A methionine sits near the middle of this binding site on an MGS-like domain-containing protein from the bacterial candidate phyla, among a mix of greasy and charged side chains. The binder is an antibody Fv.

Target: MDKIKAKKRVLISVFDKMKILDLAKTLADLNWEIIATAGTAEILKKAGIKTIPIEKITGNPEAFDGRMKTISFQIESAILYDRQSPKHQKEAKKLGIRPIDMVICNLYPFEEITKEKNCSLDKAVDFIDIGGPTMLRAAAKNYKYVTVLLDPKDYQKLNKFLKSGKEIPQKIRLALAQRVFQKTGRYDKKISGYLKNVSRRFKI

Starting design: VH: EVQLLESGGGLVQPGGSLRLSCAASGFTFSDYIMTWVRQAPGKGLEWVSSIIESGIFTYYADSVKGRFTISRDNSKNTLYLQMNSLRAEDTAVYYCAKDSSKIPGFYYIDLWGRGTLVTVSS VL: DIQMTQSPSSLSASVGDRVTITCRASQSIGYYLNWYQQKPGKAPKLLIYAAFILQSGVPSRFSGSGSGTDFTLTISSLQPEDFATYYCQQMNNIPFTFGQGTKLEIK

Structure prediction before any mutation:
Amino acid sequence: MDKIKAKKRVLISVFDKMKILDLAKTLADLNWEIIATAGTAEILKKAGIKTIPIEKITGNPEAFDGRMKTISFQIESAILYDRQSPKHQKEAKKLGIRPIDMVICNLYPFEEITKEKNCSLDKAVDFIDIGGPTMLRAAAKNYKYVTVLLDPKDYQKLNKFLKSGKEIPQKIRLALAQRVFQKTGRYDKKISGYLKNVSRRFKI
Amino acid sequence: EVQLLESGGGLVQPGGSLRLSCAASGFTFSDYIMTWVRQAPGKGLEWVSSIIESGIFTYYADSVKGRFTISRDNSKNTLYLQMNSLRAEDTAVYYCAKDSSKIPGFYYIDLWGRGTLVTVSS
Amino acid sequence: DIQMTQSPSSLSASVGDRVTITCRASQSIGYYLNWYQQKPGKAPKLLIYAAFILQSGVPSRFSGSGSGTDFTLTISSLQPEDFATYYCQQMNNIPFTFGQGTKLEIK
Repeated sequence: MDKIKAKKRVLISVFDKMKILDLAKTLADLNWEIIATAGTAEILKKAGIKTIPIEKITGNPEAFDGRMKTISFQIESAILYDRQSPKHQKEAKKLGIRPIDMVICNLYPFEEITKEKNCSLDKAVDFIDIGGPTMLRAAAKNYKYVTVLLDPKDYQKLNKFLKSGKEIPQKIRLALAQRVFQKTGRYDKKISGYLKNVSRRFKI
Repeated sequence: EVQLLESGGGLVQPGGSLRLSCAASGFTFSDYIMTWVRQAPGKGLEWVSSIIESGIFTYYADSVKGRFTISRDNSKNTLYLQMNSLRAEDTAVYYCAKDSSKIPGFYYIDLWGRGTLVTVSS
Repeated sequence: DIQMTQSPSSLSASVGDRVTITCRASQSIGYYLNWYQQKPGKAPKLLIYAAFILQSGVPSRFSGSGSGTDFTLTISSLQPEDFATYYCQQMNNIPFTFGQGTKLEIK
């Protein structure tokens, strides 16, 4: 009698904002709570989709021109804790941590941007993201309980699955987690390769 | 061969209705966000409305909300703008526009129609 | 809504001049800014997207710079075909507002 199911929660932080709209609508129609960063929240609000600002979860404003948004004890704890561990459940309750069941985040288009002729070193650094890869990797580590989406190409498939009303199988969550580590690995490799050539390219 | 061709403009009295059409050719219409942009005589560009690829989400400038309806028929490669309760300030050239994104997340209009003139006058 | 303010509203220049047009956003829009050129009686044409990336087929004398709130379109050596009206547009959030335009005239 005391088990009214809490709403499932999704954290959405995307830079390709127009691609998320269909999936975000499906999640809202299924009564998910949507936590969003400011830029994502603005587009969702204009589409009539209710969101919770990420600041309400972290207890801190976004800062430093968006360099600090999602790196927080509250966010990573909500992603990382073991849902089946009674110890972790007790710790989460004591700390006021509710689960995040899905993470949707893009990696910045570093490779594409740095190929452009007019891409200065300062611009390239602006496309080095830390918070996005951190929460993507946290969600992927906890694939047993957390669904993680990095690639907009997967949105339509997941959207159809969610509309079917079935639980997302662990096999699917594992496949999505593998793609996260593949893509974040490639992302870091491209950044590393770029920085290796910085002194030669920019006479430093 | 890649083009957008607007039609349906003309003279209409205040309070009247008009439906604009835009025929797309030479590209996969269903892959792109489509947009209407208008320009009153001697004035700047004004974004009017956009519709996503699936047609599920539509967006409007405040000046036209509740009066205009954007729609698309992907089987006919056609974009529409239904304009109701027209006012003198709606007098403009209406451009059909295709939004593209070569680098993920960065959208821009890379194809414009020739425009169709709508004149709202008594 | 995000307001886009261009400066100057009009300017006169001679062939060969270096021309700078600015665009200011009422709030930060990151790199989500496009520049368009419009000649009389014609539809606009894309010049620059993502604040600094030149569209294919656009002459290299055009360049864009800036991020956040302050953006600049530069024409390094003005040509006769560059006399037109120029518009910036933000793509950070709906509505996708244009600046009011800058008319560039021959001196």

Nothing here is measured in a lab: both the structures and the outcomes come from computation. Residues are numbered sequentially along each chain, not by an antibody scheme. Each mutant is built on, and compared with, the best design so far.

## Light-chain I53R

Light-chain I53, in CDR-L2, rests against target E116. Is the I53R mutant predicted to bind worse?

Result: Yes, much worse. No reliable binding pose emerges. Arginine could pair with glutamate, but this spot seems to prefer a compact, nonpolar side chain.

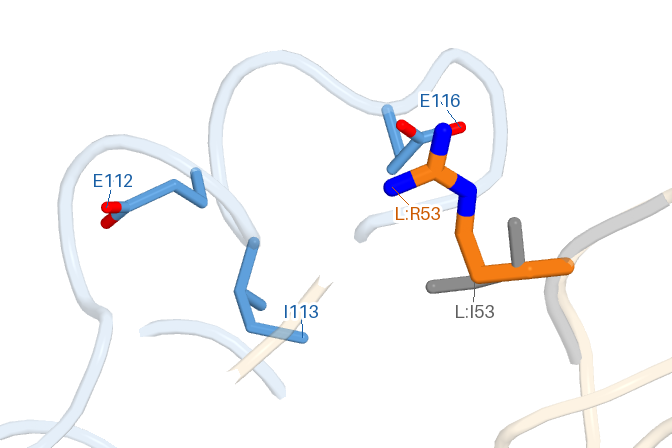
Light-chain I53R laid onto the earlier pose near target E112, I113 and E116, with the old side chain gray, the new one orange and target residues blue. Only one of the repeated predictions is pictured each time, with dashes for its possible hydrogen bonds; a bond that most other predictions lack is treated as absent in the text.

## Heavy-chain I52P

Heavy-chain I52, in CDR-H2, grazes target M18, L21 and D22. Say we put in I52P: predicted gain, loss or no real change?

Result: Gain, and I52P is carried forward. Proline only brushes M18 and L21, so contacts do not explain it. Its rigid ring may steady the loop.

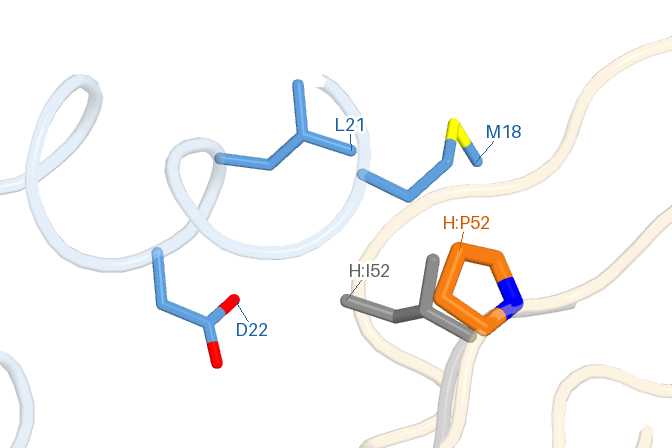
Heavy-chain I52P beside target M18, L21 and D22.

## Heavy-chain P52T + light-chain N93D + F96W

Heavy-chain P52 grazes target M18 and L21, while light-chain N93 contacts E42 and F96 brushes M18. Does P52T + N93D + F96W weaken or strengthen the modelled grip?

Result: It weakens it greatly. T52 keeps proline's light contacts, W96 presses on M18, and D93 forms a salt bridge with target K46 but sits near the like-charged E42. Heavy-chain Y59 loses target A47. No single substitution can be blamed.

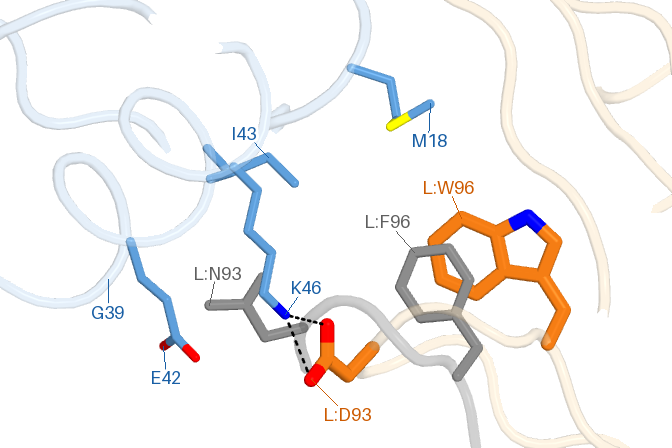
Light-chain N93D + F96W near target M18, E42, I43 and K46.

## Heavy-chain G105K

Heavy-chain G105, in CDR-H3, just reaches target F15 and D16. Should we expect G105K to bind worse?

Result: Yes, far worse. The complex cannot be modelled with confidence. There may be no room for lysine, or the loop may need glycine's flexibility.

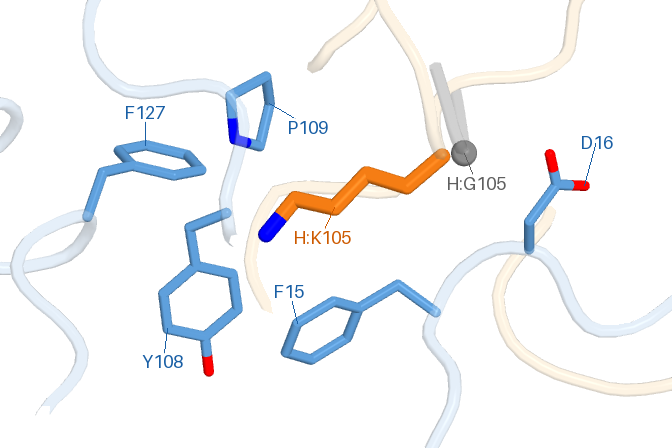
Heavy-chain G105K near target F15, D16, P109 and F127.

## Light-chain I53S

Light-chain I53 leans on target E116. With I53S, is the prediction a gain, a loss or no real change?

Result: Loss. Serine still reaches E116. Light-chain F96 gains contact with target M18, but I94 loses its backbone hydrogen bond to target K46. Giving up nonpolar bulk may let the binder shift.

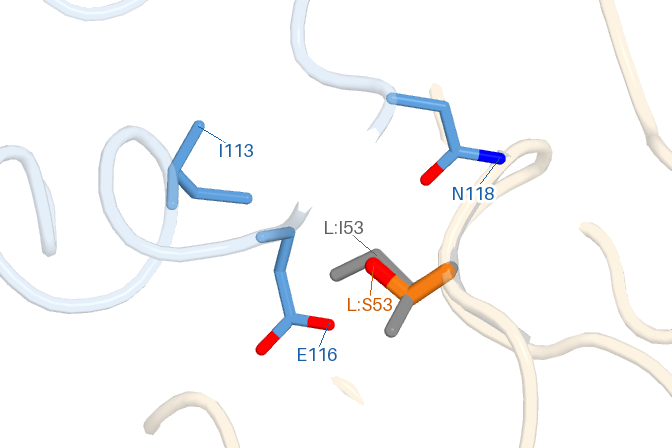
Light-chain I53S near target I113, E116 and N118.

## Heavy-chain F106N

Heavy-chain F106 lies against target F127. Is F106N expected to loosen or tighten the hold?

Result: It loosens it sharply, leaving no convincing pose. A small polar amide is probably a poor replacement for one aromatic ring meeting another.

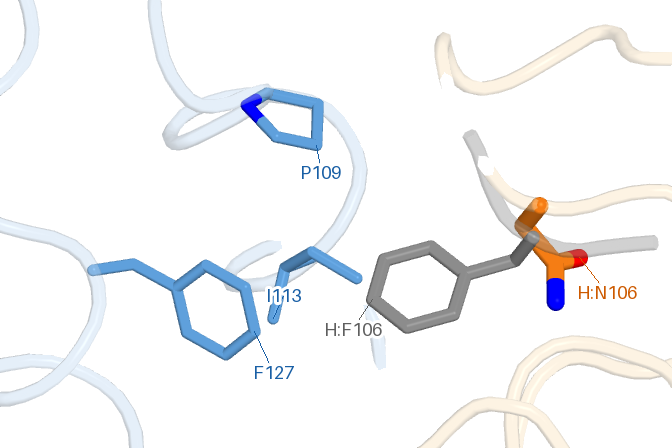
Heavy-chain F106N near target P109, I113 and F127.

## Light-chain I53T

Threonine is branched like light-chain I53, the neighbor of target E116. Is I53T predicted to bind worse?

Result: Yes, worse. The E116 contact survives, but light-chain I94 again loses its hydrogen bond to target K46. Arginine, serine and threonine are all more polar than isoleucine, which suggests that greasiness matters here.

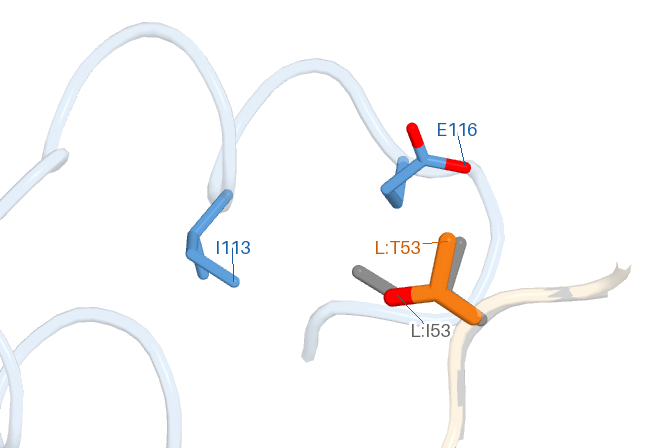
Light-chain I53T beside target I113 and E116.

## Light-chain Y31K

Light-chain Y31, in CDR-L1, covers target K123, D126 and F127 and hydrogen-bonds to D126. Suppose we make Y31K: computed gain, loss or no real change?

Result: A large loss, with no dependable pose. Lysine likely cannot replace the ring's broad surface, and its charge may be unwelcome near K123.

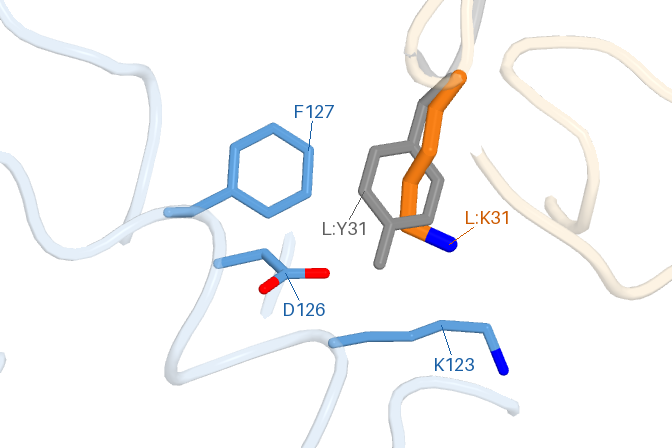
Light-chain Y31K laid onto the earlier pose beside target K123, D126 and F127.

## Heavy-chain S54Y

Heavy-chain S54 now makes only glancing contact with target D22. Does S54Y weaken or strengthen predicted binding?

Result: It weakens it. Tyrosine reaches target Q156, and heavy-chain P52, I56 and F57 gain contacts with D22. However, heavy-chain Y59 loses target A47, and light-chain I94 loses its hydrogen bond to target K46. The bulky ring may tip the binder away from those residues.

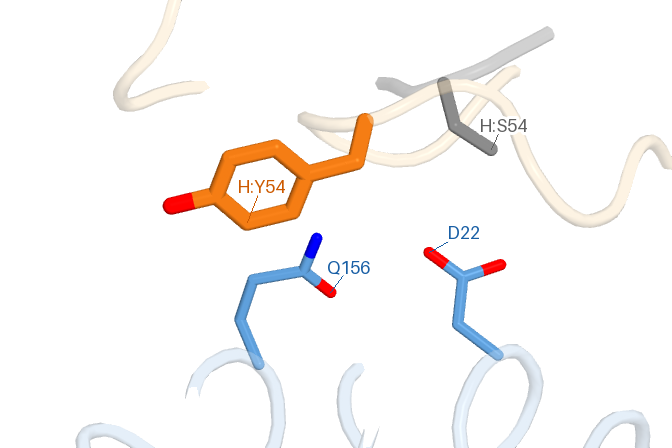
Heavy-chain S54Y with target D22 and Q156.

## Light-chain Y32F

Light-chain Y32 hydrogen-bonds to the backbone of target F15. Is Y32F expected to bind worse?

Result: No, better, and Y32F is kept. The ring now nestles against F15, although heavy-chain Y59 loses a contact with target M18. Nonpolar packing apparently serves this spot better than the hydroxyl does.

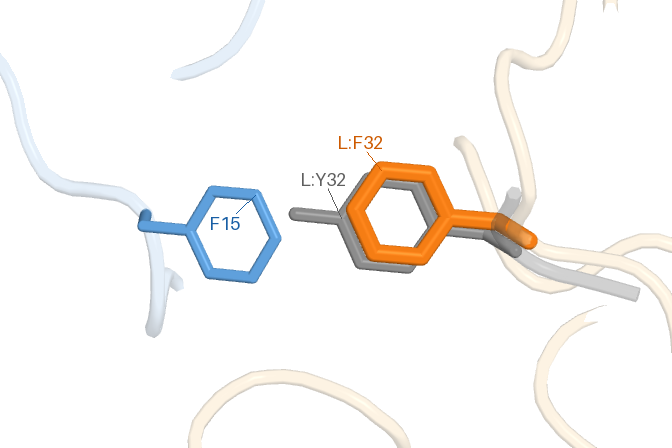
Light-chain Y32F beside target F15.

## Light-chain I29V

Light-chain I29 has no lasting contact with the target. Say we trim it with I29V: predicted gain, loss or no real change?

Result: No real change, so I29 stays. Valine makes no lasting contact either, and probably supports the loop in much the same way.

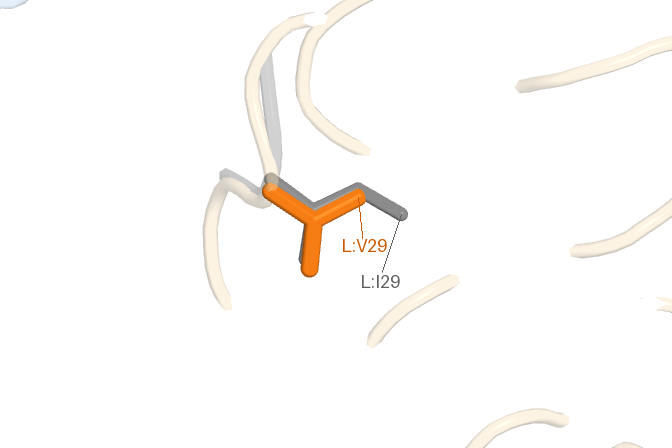
Light-chain I29V, with no target residue close enough to draw.

## Heavy-chain F57L + G105K + light-chain F52L

Heavy-chain F57 spans target L21, D22, K25, A47 and I49, and G105 grazes F15 and D16. Light-chain F52 meets target I113, N118, C119 and K123. Does F57L + G105K + F52L loosen or tighten the modelled grip?

Result: It loosens it drastically, and no trustworthy pose remains. G105K does that alone, so we cannot judge the two leucines.

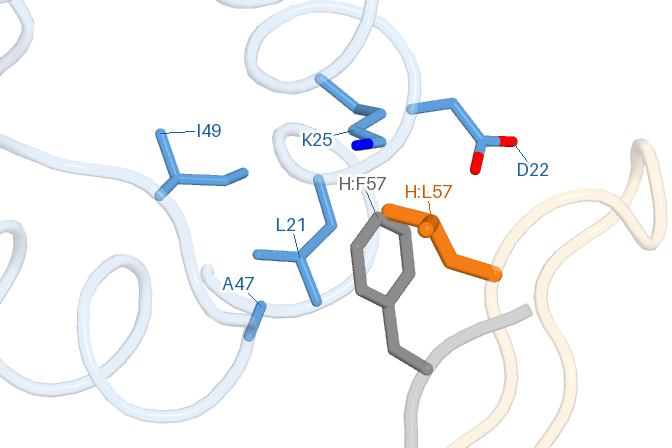
Heavy-chain F57L near target L21, D22, K25, A47 and I49.

## Light-chain N93D

Light-chain N93, in CDR-L3, touches and hydrogen-bonds to target E42. Is N93D on its own predicted to bind worse?

Result: No, about equally, and it is not adopted here. Aspartate forms a salt bridge with target K46 but puts negative charge beside E42. The two effects plausibly cancel.

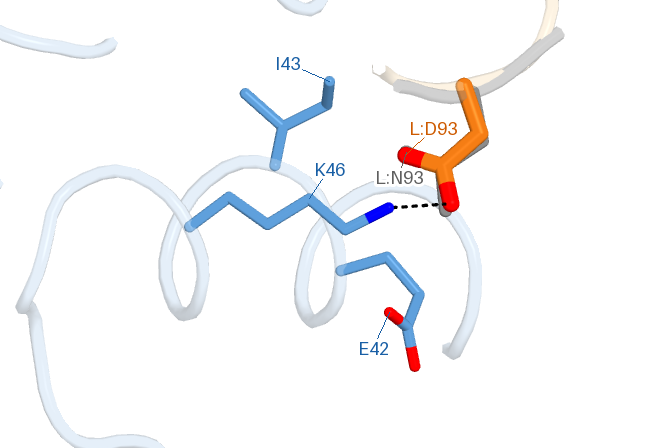
Light-chain N93D near target E42, I43 and K46.

## Heavy-chain I33M + I56E + light-chain Y31F

Heavy-chain I33 contacts target M18, and I56 skims D22 and K25. Light-chain Y31 covers target K123, D126 and F127, hydrogen-bonding to D126. With I33M + I56E + Y31F, do we expect a gain, a loss or no real change?

Result: No real change, and none is kept. M33 still meets M18, E56 sits near the like-charged D22, and F31 keeps K123 and F127 but loses D126. Set beside Y31K, this suggests the ring matters more than its hydroxyl, though the substitutions could offset one another.

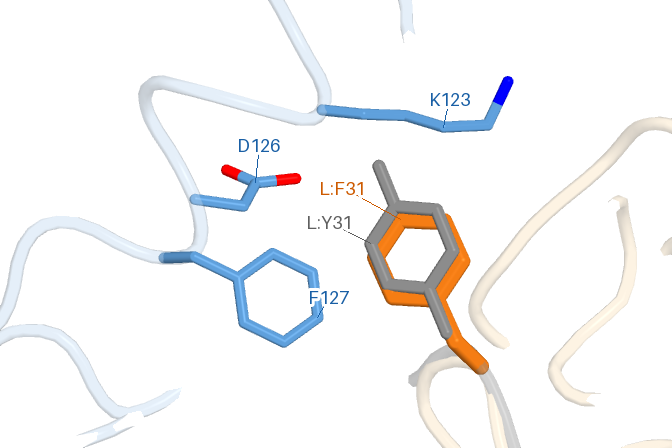
Light-chain Y31F beside target K123, D126 and F127.

## Heavy-chain D99L + light-chain N93D + I94F

Heavy-chain D99 has no consistent target contact. Light-chain N93 hydrogen-bonds to target E42, while I94 touches target I43 and K46 and holds K46 through a backbone hydrogen bond. Does D99L + N93D + I94F weaken or strengthen predicted binding?

Result: It strengthens it, and all three are kept. F94 lies against target M18 and I43 and retains the backbone bond. D93 pairs with K46, still close to E42, and L99 makes no consistent contact. N93D alone changes little, so the gain may come from the new ring, an indirect effect of L99, or the combination.

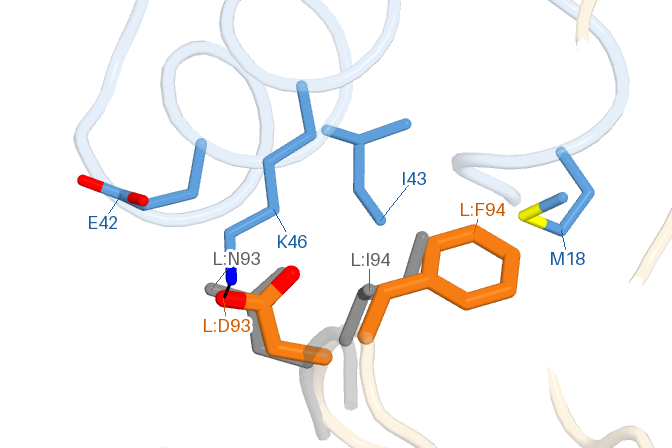
Light-chain N93D + I94F near target M18, E42, I43 and K46.

## What this target wants

The best design overall carries heavy-chain I52P + D99L and light-chain Y32F + N93D + I94F. It is predicted to bind far better than the start, with a confidently modelled interface.

Final design: VH: EVQLLESGGGLVQPGGSLRLSCAASGFTFSDYIMTWVRQAPGKGLEWVSSIPESGIFTYYADSVKGRFTISRDNSKNTLYLQMNSLRAEDTAVYYCAKLSSKIPGFYYIDLWGRGTLVTVSS VL: DIQMTQSPSSLSASVGDRVTITCRASQSIGYFLNWYQQKPGKAPKLLIYAAFILQSGVPSRFSGSGSGTDFTLTISSLQPEDFATYYCQQMNDFPFTFGQGTKLEIK

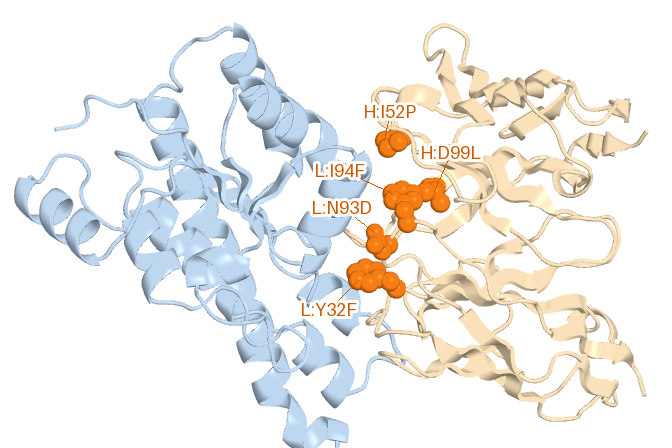
The final complex, with the target pale blue, the binder pale orange and the changed side chains as orange spheres.

The predictions favor aromatic rings against the target's nonpolar surfaces: heavy-chain F106 and light-chain Y31 on target F127, and light-chain F32 on target F15. Heavy-chain F57 and light-chain F52 also make broad contacts, and light-chain F94 reaches target M18 and I43, though none of these three is tested alone.

They also favor proline at heavy-chain 52, glycine at heavy-chain 105, a small side chain at heavy-chain 54 and nonpolar isoleucine at light-chain 53. Light-chain 93, between target E42 and K46, accepts asparagine or aspartate.

The moves to avoid are trading rings or greasy side chains for polar ones, crowding the small positions, and adding positive charge just because an acidic target residue is nearby.